# Minibinder interface review: a YlbF family regulator

The target, a YlbF family regulator from Flavobacteriales, offers a helical surface on which leucine, methionine and tyrosine side chains lie among acidic and basic ones. A binder has to cover the nonpolar patches while leaving the neighboring charges either paired or in contact with water. The starting design is an 83-residue minibinder that meets this surface with two helices and several loop residues.

Target sequence: MDIDGFRAELETRLLIEKEYIIQELSSIDDDQERLELLGKFNEKYKELIKRLANENGIELNAPYQNKSNPSNSENLSYEQIILGKTMSIYEKLVEELYEEIAMIRKHKH

Starting binder sequence: SFMIGFPLLLIALRLLRREGLISEKEHEAYFYALMDAQDKIESEDFKEIKLSDNITVKLSEDGRTAYVYKDGKPRIVVSEDDN

Computed backbone of the complex, before any changes:
Amino acid sequence: MDIDGFRAELETRLLIEKEYIIQELSSIDDDQERLELLGKFNEKYKELIKRLANENGIELNAPYQNKSNPSNSENLSYEQIILGKTMSIYEKLVEELYEEIAMIRKHKH
Amino acid sequence: SFMIGFPLLLIALRLLRREGLISEKEHEAYFYALMDAQDKIESEDFKEIKLSDNITVKLSEDGRTAYVYKDGKPRIVVSEDDN
Repeated sequence: MDIDGFRAELETRLLIEKEYIIQELSSIDDDQERLELLGKFNEKYKELIKRLANENGIELNAPYQNKSNPSNSENLSYEQIILGKTMSIYEKLVEELYEEIAMIRKHKH
Repeated sequence: SFMIGFPLLLIALRLLRREGLISEKEHEAYFYALMDAQDKIESEDFKEIKLSDNITVKLSEDGRTAYVYKDGKPRIVVSEDDN
């Protein structure tokens, strides 16, 4: 699995986890506890990266060699590349969850 | 606390990038630094992270406001109370 394939699969799994968190939000009365679910979403992001890497035989701490990068002194790990390539997906989903929590705060009470 | 404020720090980084105050390469490096710091921070005493020589992020004590300083000046404030 290449980096683009990894990114696409991670997005799919993150969308599923976001949906689970949205469902959980309705059962939580405390605003601080709702906000703490975003920390749980971050834990899921890291967990999914580890699971996908394991499923595909990717060593996250190993140096990543980009075929189009001529430098052999590149020191970025697979984890760093994956985090950089998936950053925008993750940040968008966090922002959406934050907005859901803000809407609940304003409209439920 | 850092658990509540971490999403605000991510939003603040995204705003820095959207305003053109950091490059995409810097944004990725700062994102990695925040993710790495999250793994190492156990305490709710977190107050600030220096992302580079000229970018510092801070959280309020209750974790509900994030501040980003560029070149020693406040550039971005993200507060859950306003949104």

All structures and binding changes described here are computational predictions, not experimental observations. Each step makes one mutation in the binder and is compared with the baseline, the best design up to that point.

## The loops and the two helices

Step 1 is E80->M. The loop glutamate rests against target L35 and Y98 and forms a salt bridge with target R105, but it also lies near the like charge of target D31. Following E80->M, the target is predicted to be bound about as well as by the baseline, which stays in place. Methionine keeps the packing, adds target I101 and makes a backbone hydrogen bond with R105. Extra nonpolar contact and relief of repulsion may roughly offset the lost salt bridge.

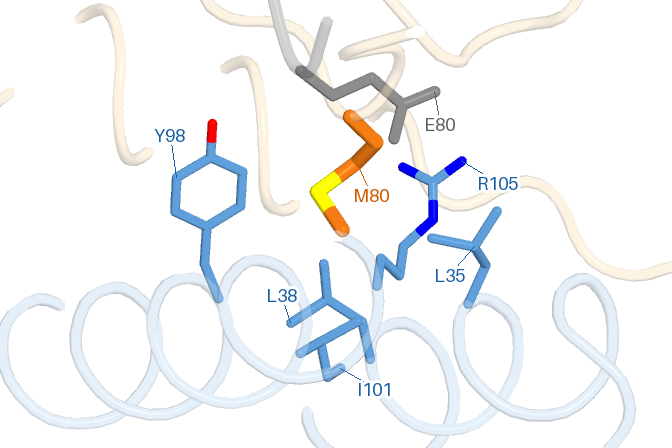
E80->M, with the old side chain in gray, the new one in orange, and target L35, L38, Y98, I101 and R105 in blue. Here and below, any dashes link polar atoms that lie close in one sampled model; the text follows the consensus of the predictions, so the two can differ.

Step 2, I4->D, changes a helix 1 isoleucine that lies against target Q32 and L35. Relative to the baseline, predicted binding deteriorates, and I4 stays. The variant cannot be placed reliably on the target, so its contacts are unknown. A charge is plausibly a poor substitute for hydrocarbon beside a leucine.

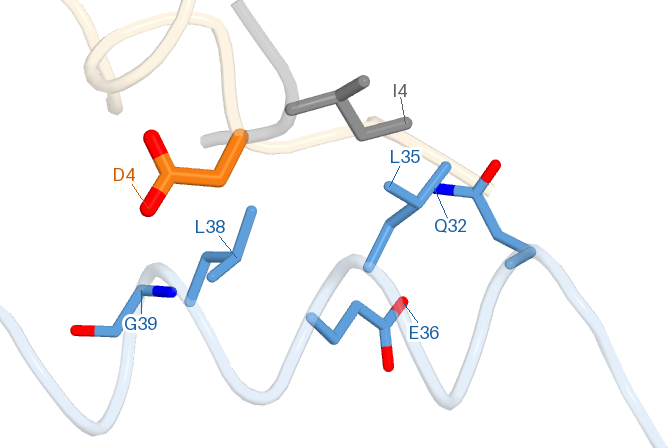
I4->D beside target Q32, L35, E36, L38 and G39.

Step 3 is H27->Y on helix 2, where histidine touches target M87 and hydrogen-bonds to target E91. Next to the baseline, this variant is predicted to bind far worse and is set aside. No dependable bound structure emerges, though one possibility is that tyrosine cannot reproduce the geometry with which histidine meets both partners.

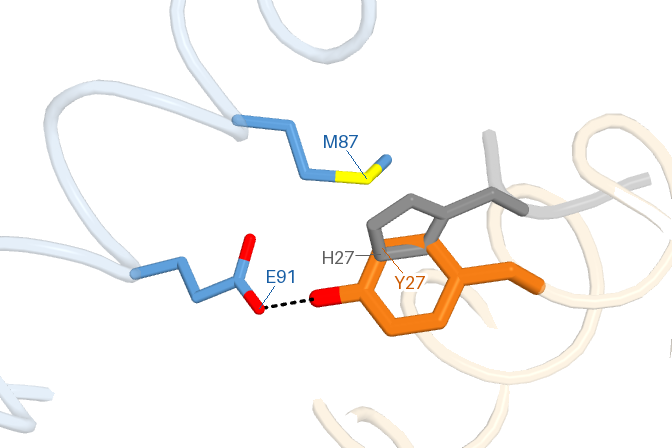
H27->Y beside target M87 and E91.

Step 4, R64->Q, replaces a loop arginine that pairs with target D31 while sitting near the positive target R105. The computed effect is to reduce binding, so R64 remains. Glutamine only grazes target Q32, which suggests that the salt bridge is worth more than the nearby repulsion costs.

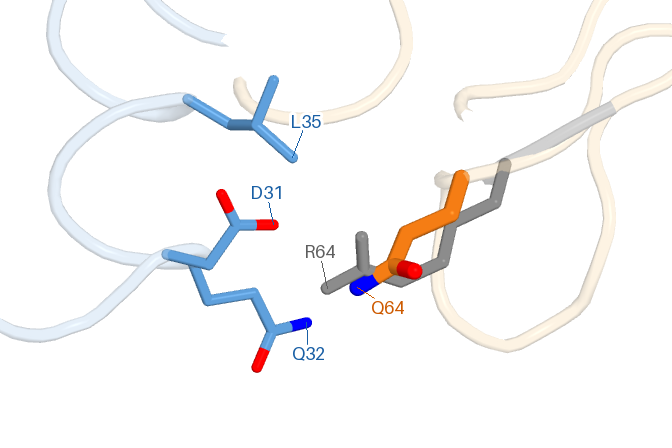
R64->Q with target D31, Q32 and L35.

## The terminal loop and the polar patch on helix 2

Step 5, E80->Y, returns to the glutamate that touches target L35 and Y98 between target D31 and R105. The mutation is predicted to be favorable for binding and enters the baseline. Tyrosine lies against target D31, L35, Y98, I101, A102 and R105, with a hydrogen bond to D31 and a backbone hydrogen bond with R105. Its ring probably covers this patch more fully than methionine does, while its hydroxyl suits the acidic rim.

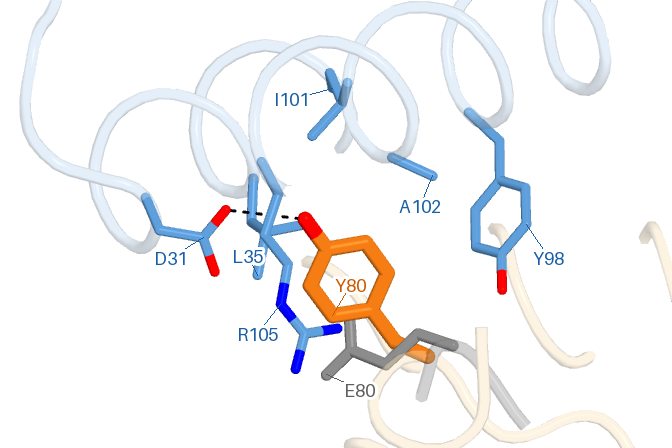
E80->Y among target D31, L35, Y98, I101, A102 and R105.

Step 6 is Q38->R, at a helix 2 glutamine in light contact with target N42, E43 and K46. It is a predicted loss for binding and is not kept. Arginine forms a salt bridge with target E43 and hydrogen-bonds to target N42 and the G39 backbone. Meanwhile, binder P7 loses contact with N42, and binder M35 loses its backbone hydrogen bond with K46. The new polar contacts may not repay the cost of desolvating and accommodating a long, charged side chain.

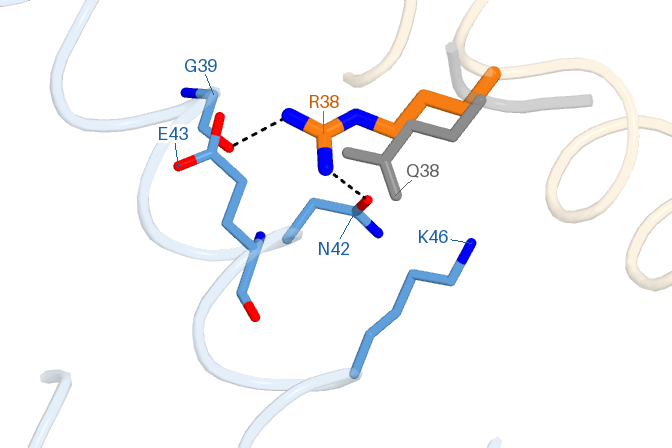
Q38->R with target G39, N42, E43 and K46.

Step 7, D81->P, replaces a loop aspartate paired with target R105. With this mutation, the target is expected to be bound less well, and the baseline stands. A backbone hydrogen bond takes the place of the salt bridge, and binder Y80 loses its contact with target I101 and its own backbone bond with R105. Proline likely both removes a useful charge and reshapes the loop.

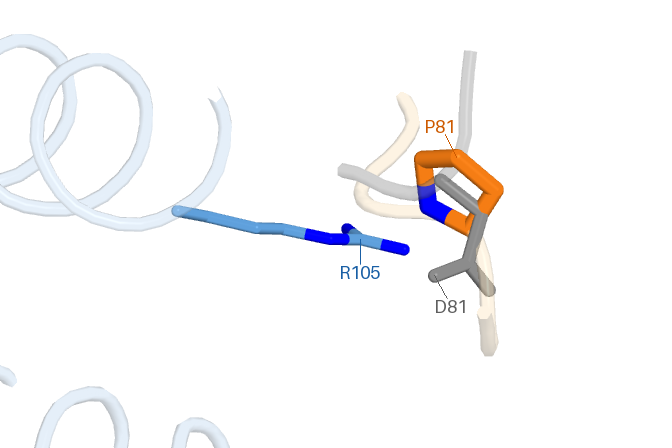
D81->P beside target R105.

## The margins of helix 2

Step 8 is D36->L, at an aspartate with no lasting contact with the target. Relative to the baseline, predicted binding improves, and L36 is carried forward alongside Y80. Leucine only brushes target E79, while binder Q38 gains a hydrogen bond to target N42. So little packing hardly explains the gain, and removing a negative charge near E79 may matter more.

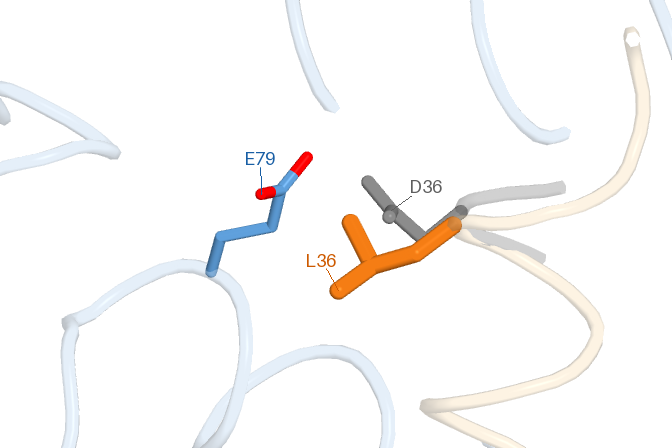
D36->L beside target E79.

Step 9, E24->K, reverses the charge of a residue that just reaches target M87. Next to the baseline, the variant is predicted to bind about equally well, and E24 stays. Lysine finds no steady partner, consistent with a position that contributes little to the interface.

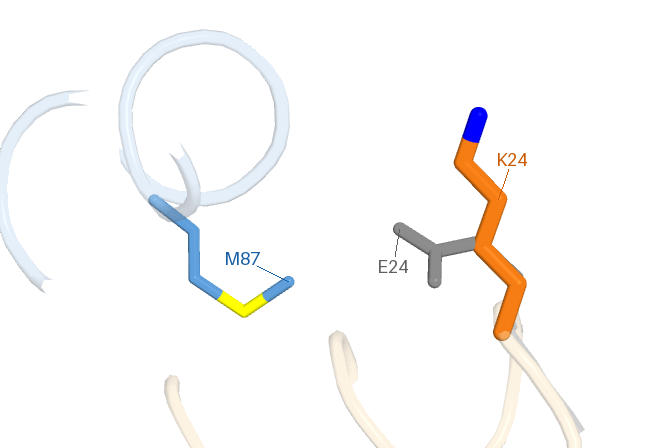
E24->K beside target M87.

## Around target Y98

Step 10, Y80->E, restores the starting residue. The baseline tyrosine hydrogen-bonds to target D31 and covers target L35, Y98, I101, A102 and R105. The modelled effect is to reduce binding sharply, so tyrosine is retained. Glutamate still touches L35 and Y98 and pairs with R105, but it leaves I101 and A102, and binder D81 loses its salt bridge to R105. Reduced coverage and competition for the arginine may both contribute in this background.

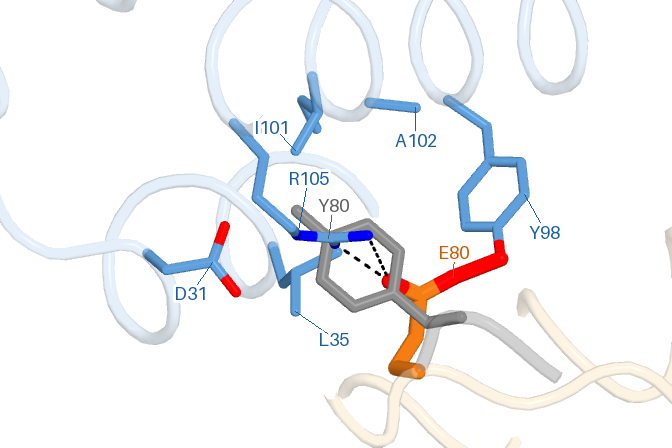
Y80->E among target D31, L35, Y98, I101, A102 and R105.

Step 11 is L8->D, at a helix 1 leucine resting on target Y98. It is predicted to be strongly unfavorable for binding and is dropped. The modelled complex is too uncertain to supply contacts, but burying a carboxylate against an aromatic ring is a likely penalty.

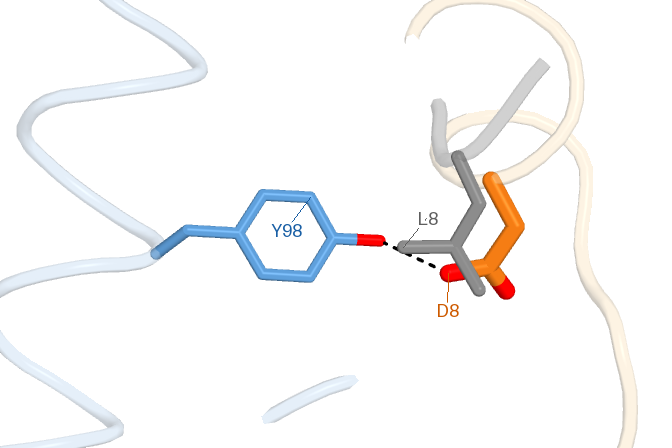
L8->D beside target Y98.

Step 12, Y80->K, again replaces the ring that spans the target patch between D31 and R105. It is a large predicted loss for binding, and the baseline is unchanged. Lysine pairs with target D31 and touches L35, but no longer lies against Y98, I101 or A102. Binder R64 and D81 also lose their salt bridges, so the new ion pair appears to come at the expense of both packing and existing pairs.

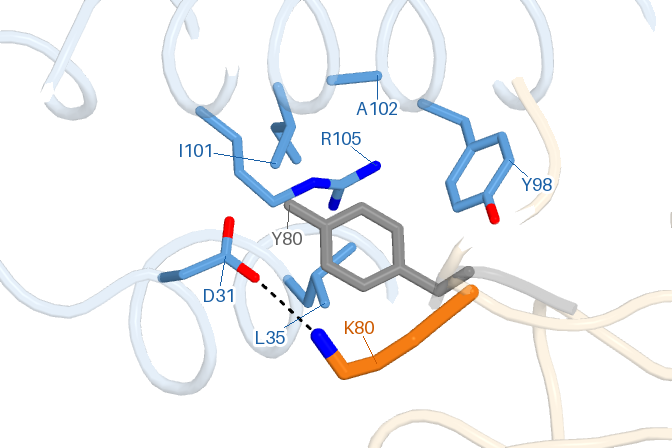
Y80->K among target D31, L35, Y98, I101, A102 and R105.

## The patches at target L83 and L35

Step 13 is Y32->I, at a helix 2 tyrosine lying against target Q80 and L83. Following this mutation, the target is predicted to be bound far better, and I32 joins L36 and Y80 in the baseline. Isoleucine keeps both contacts and adds target G84. Binder L36 now settles against target E79, binder I11 reaches target E95, and binder R14 gains a salt bridge with target E91. The smaller side chain may let both helices seat more closely.

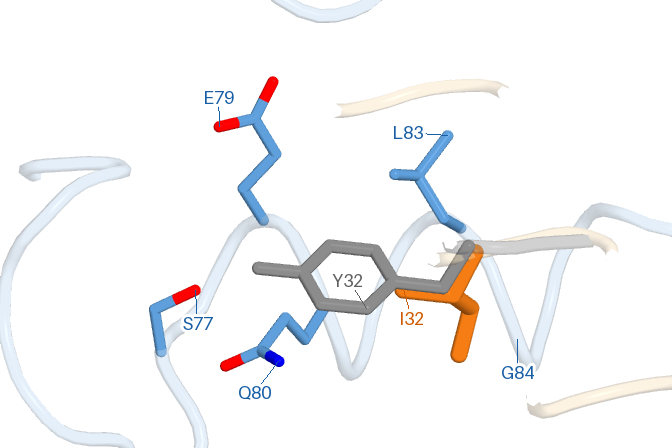
Y32->I with target S77, E79, Q80, L83 and G84.

Step 14 repeats Y80->E on this baseline, where tyrosine still contacts target D31, L35, Y98, I101, A102 and R105. Predicted binding persists essentially unchanged, and Y80 stays. Glutamate makes only a contact with target L35 and a salt bridge with R105, so the local contacts do not explain the contrast with step 10. Better seating around binder I32 may make the complex less dependent on the loop.

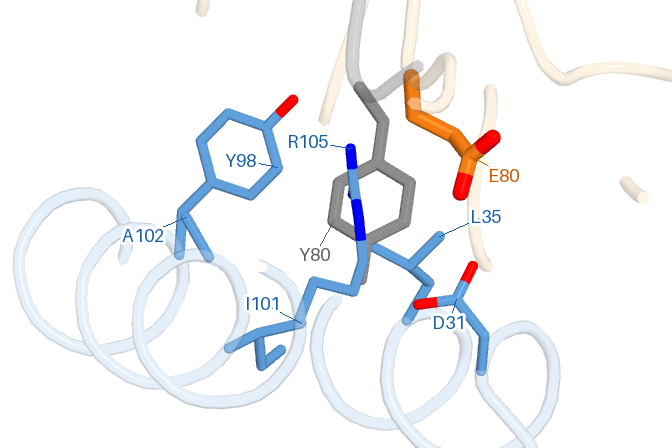
Y80->E in step 14, with target D31, L35, Y98, I101, A102 and R105.

## Helix 1 against target L38

Step 15, P7->T, replaces a proline that touches target L38. Next to the baseline, the variant is computed to bind about equally well and is not adopted. Threonine keeps the same contact, while nearby residues trade some of theirs. Either compact side chain seems able to fill this space.

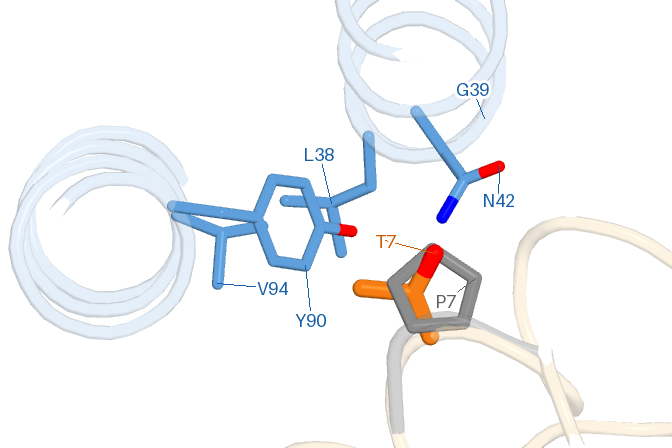
P7->T with target L38, G39, N42, Y90 and V94.

Step 16 is L8->F, at the leucine on target Y98. It does essentially nothing to predicted binding, so leucine remains. Phenylalanine reaches target L35 and L38 as well as Y98, while binder I11 loses contact with target E95. Taken with L8->D, this suggests that nonpolar character matters here more than added size.

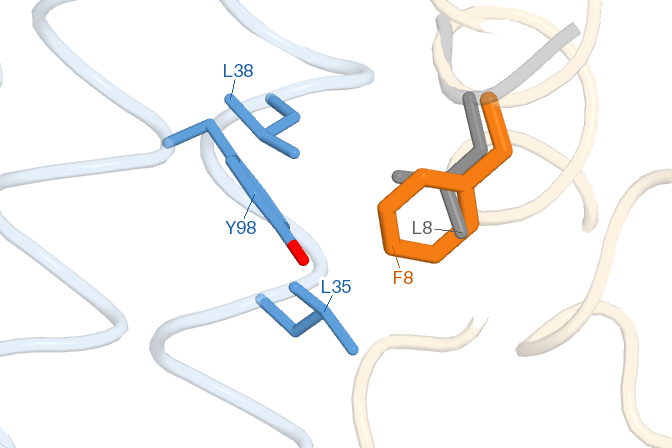
L8->F with target L35, L38 and Y98.

## Helix 2 against target M87

Step 17, E24->G, removes the side chain that grazes target M87. It is predicted to be neutral for binding and is not carried forward. Glycine, like lysine, has no stable target contact, which supports reading this position as peripheral.

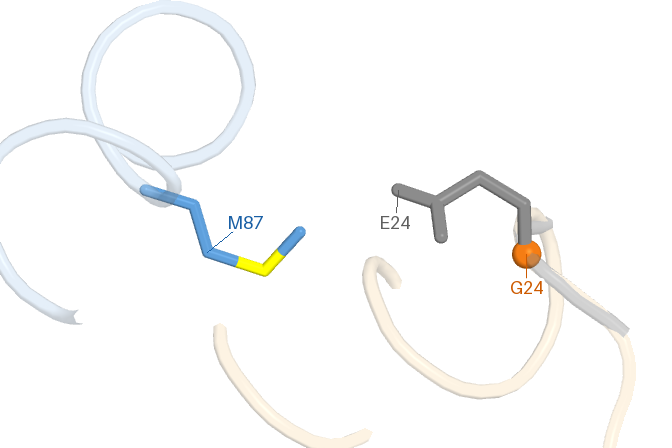
E24->G beside target M87.

Step 18 is H27->V, at the histidine that rests on target M87 and hydrogen-bonds to target E91. It is a large computed loss for binding, and H27 stays. Valine scarcely reaches either residue, and its side chain cannot form the hydrogen bond. Since tyrosine also fares badly, the position probably needs both the reach of histidine and the placement of its ring nitrogens.

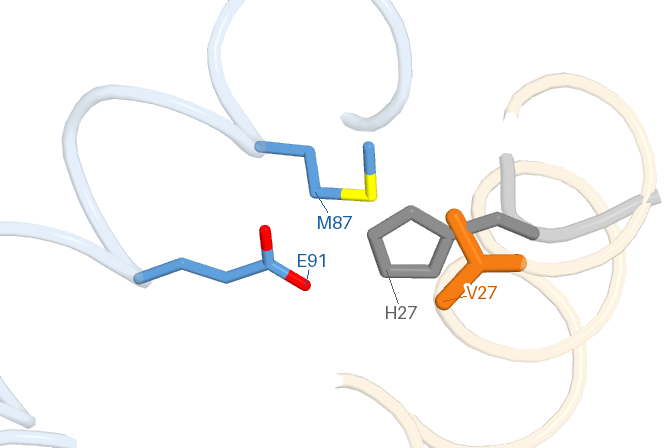
H27->V beside target M87 and E91.

## The whole interface

The best design overall is Y32->I + D36->L + E80->Y. It is predicted to bind far better than the start, and its interface is modelled with confidence.

Final binder sequence: SFMIGFPLLLIALRLLRREGLISEKEHEAYFIALMLAQDKIESEDFKEIKLSDNITVKLSEDGRTAYVYKDGKPRIVVSYDDN

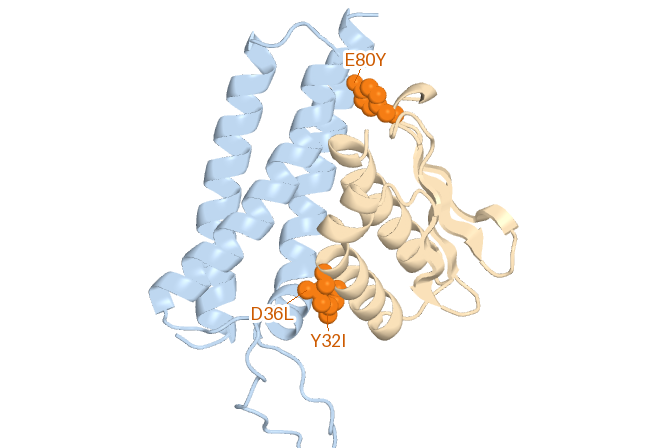
The final complex, with the target in pale blue, the binder in pale orange and the side chains that differ from the start as orange spheres.

On binder helix 2, the predictions favor aliphatic side chains facing target E79, Q80, L83 and G84: isoleucine over tyrosine at 32, and leucine over aspartate at 36. They favor histidine at 27 for target M87 and E91, and glutamine over arginine at 38. Binder F31 and M35 cover the surface around target Y45 and L83, although no mutation tests their contribution.

On binder helix 1, they favor nonpolar residues at 4 and 8, against target L35 and Y98, with leucine or phenylalanine serving at 8. Binder R14, also untested, pairs with target E91 and E95. In the binder loops, the favored charges are R64 for target D31 and D81 for target R105. Tyrosine is the best-supported choice at binder position 80, though its predicted advantage over glutamate fades once I32 is present.

Binder positions 7 and 24 tolerate the substitutions tried. The predictions argue against aspartate at 4 or 8, tyrosine or valine at 27, glutamine at 64 and proline at 81. They also argue against arginine at 38 or lysine at 80, each of which gains a salt bridge while disturbing the contacts around it.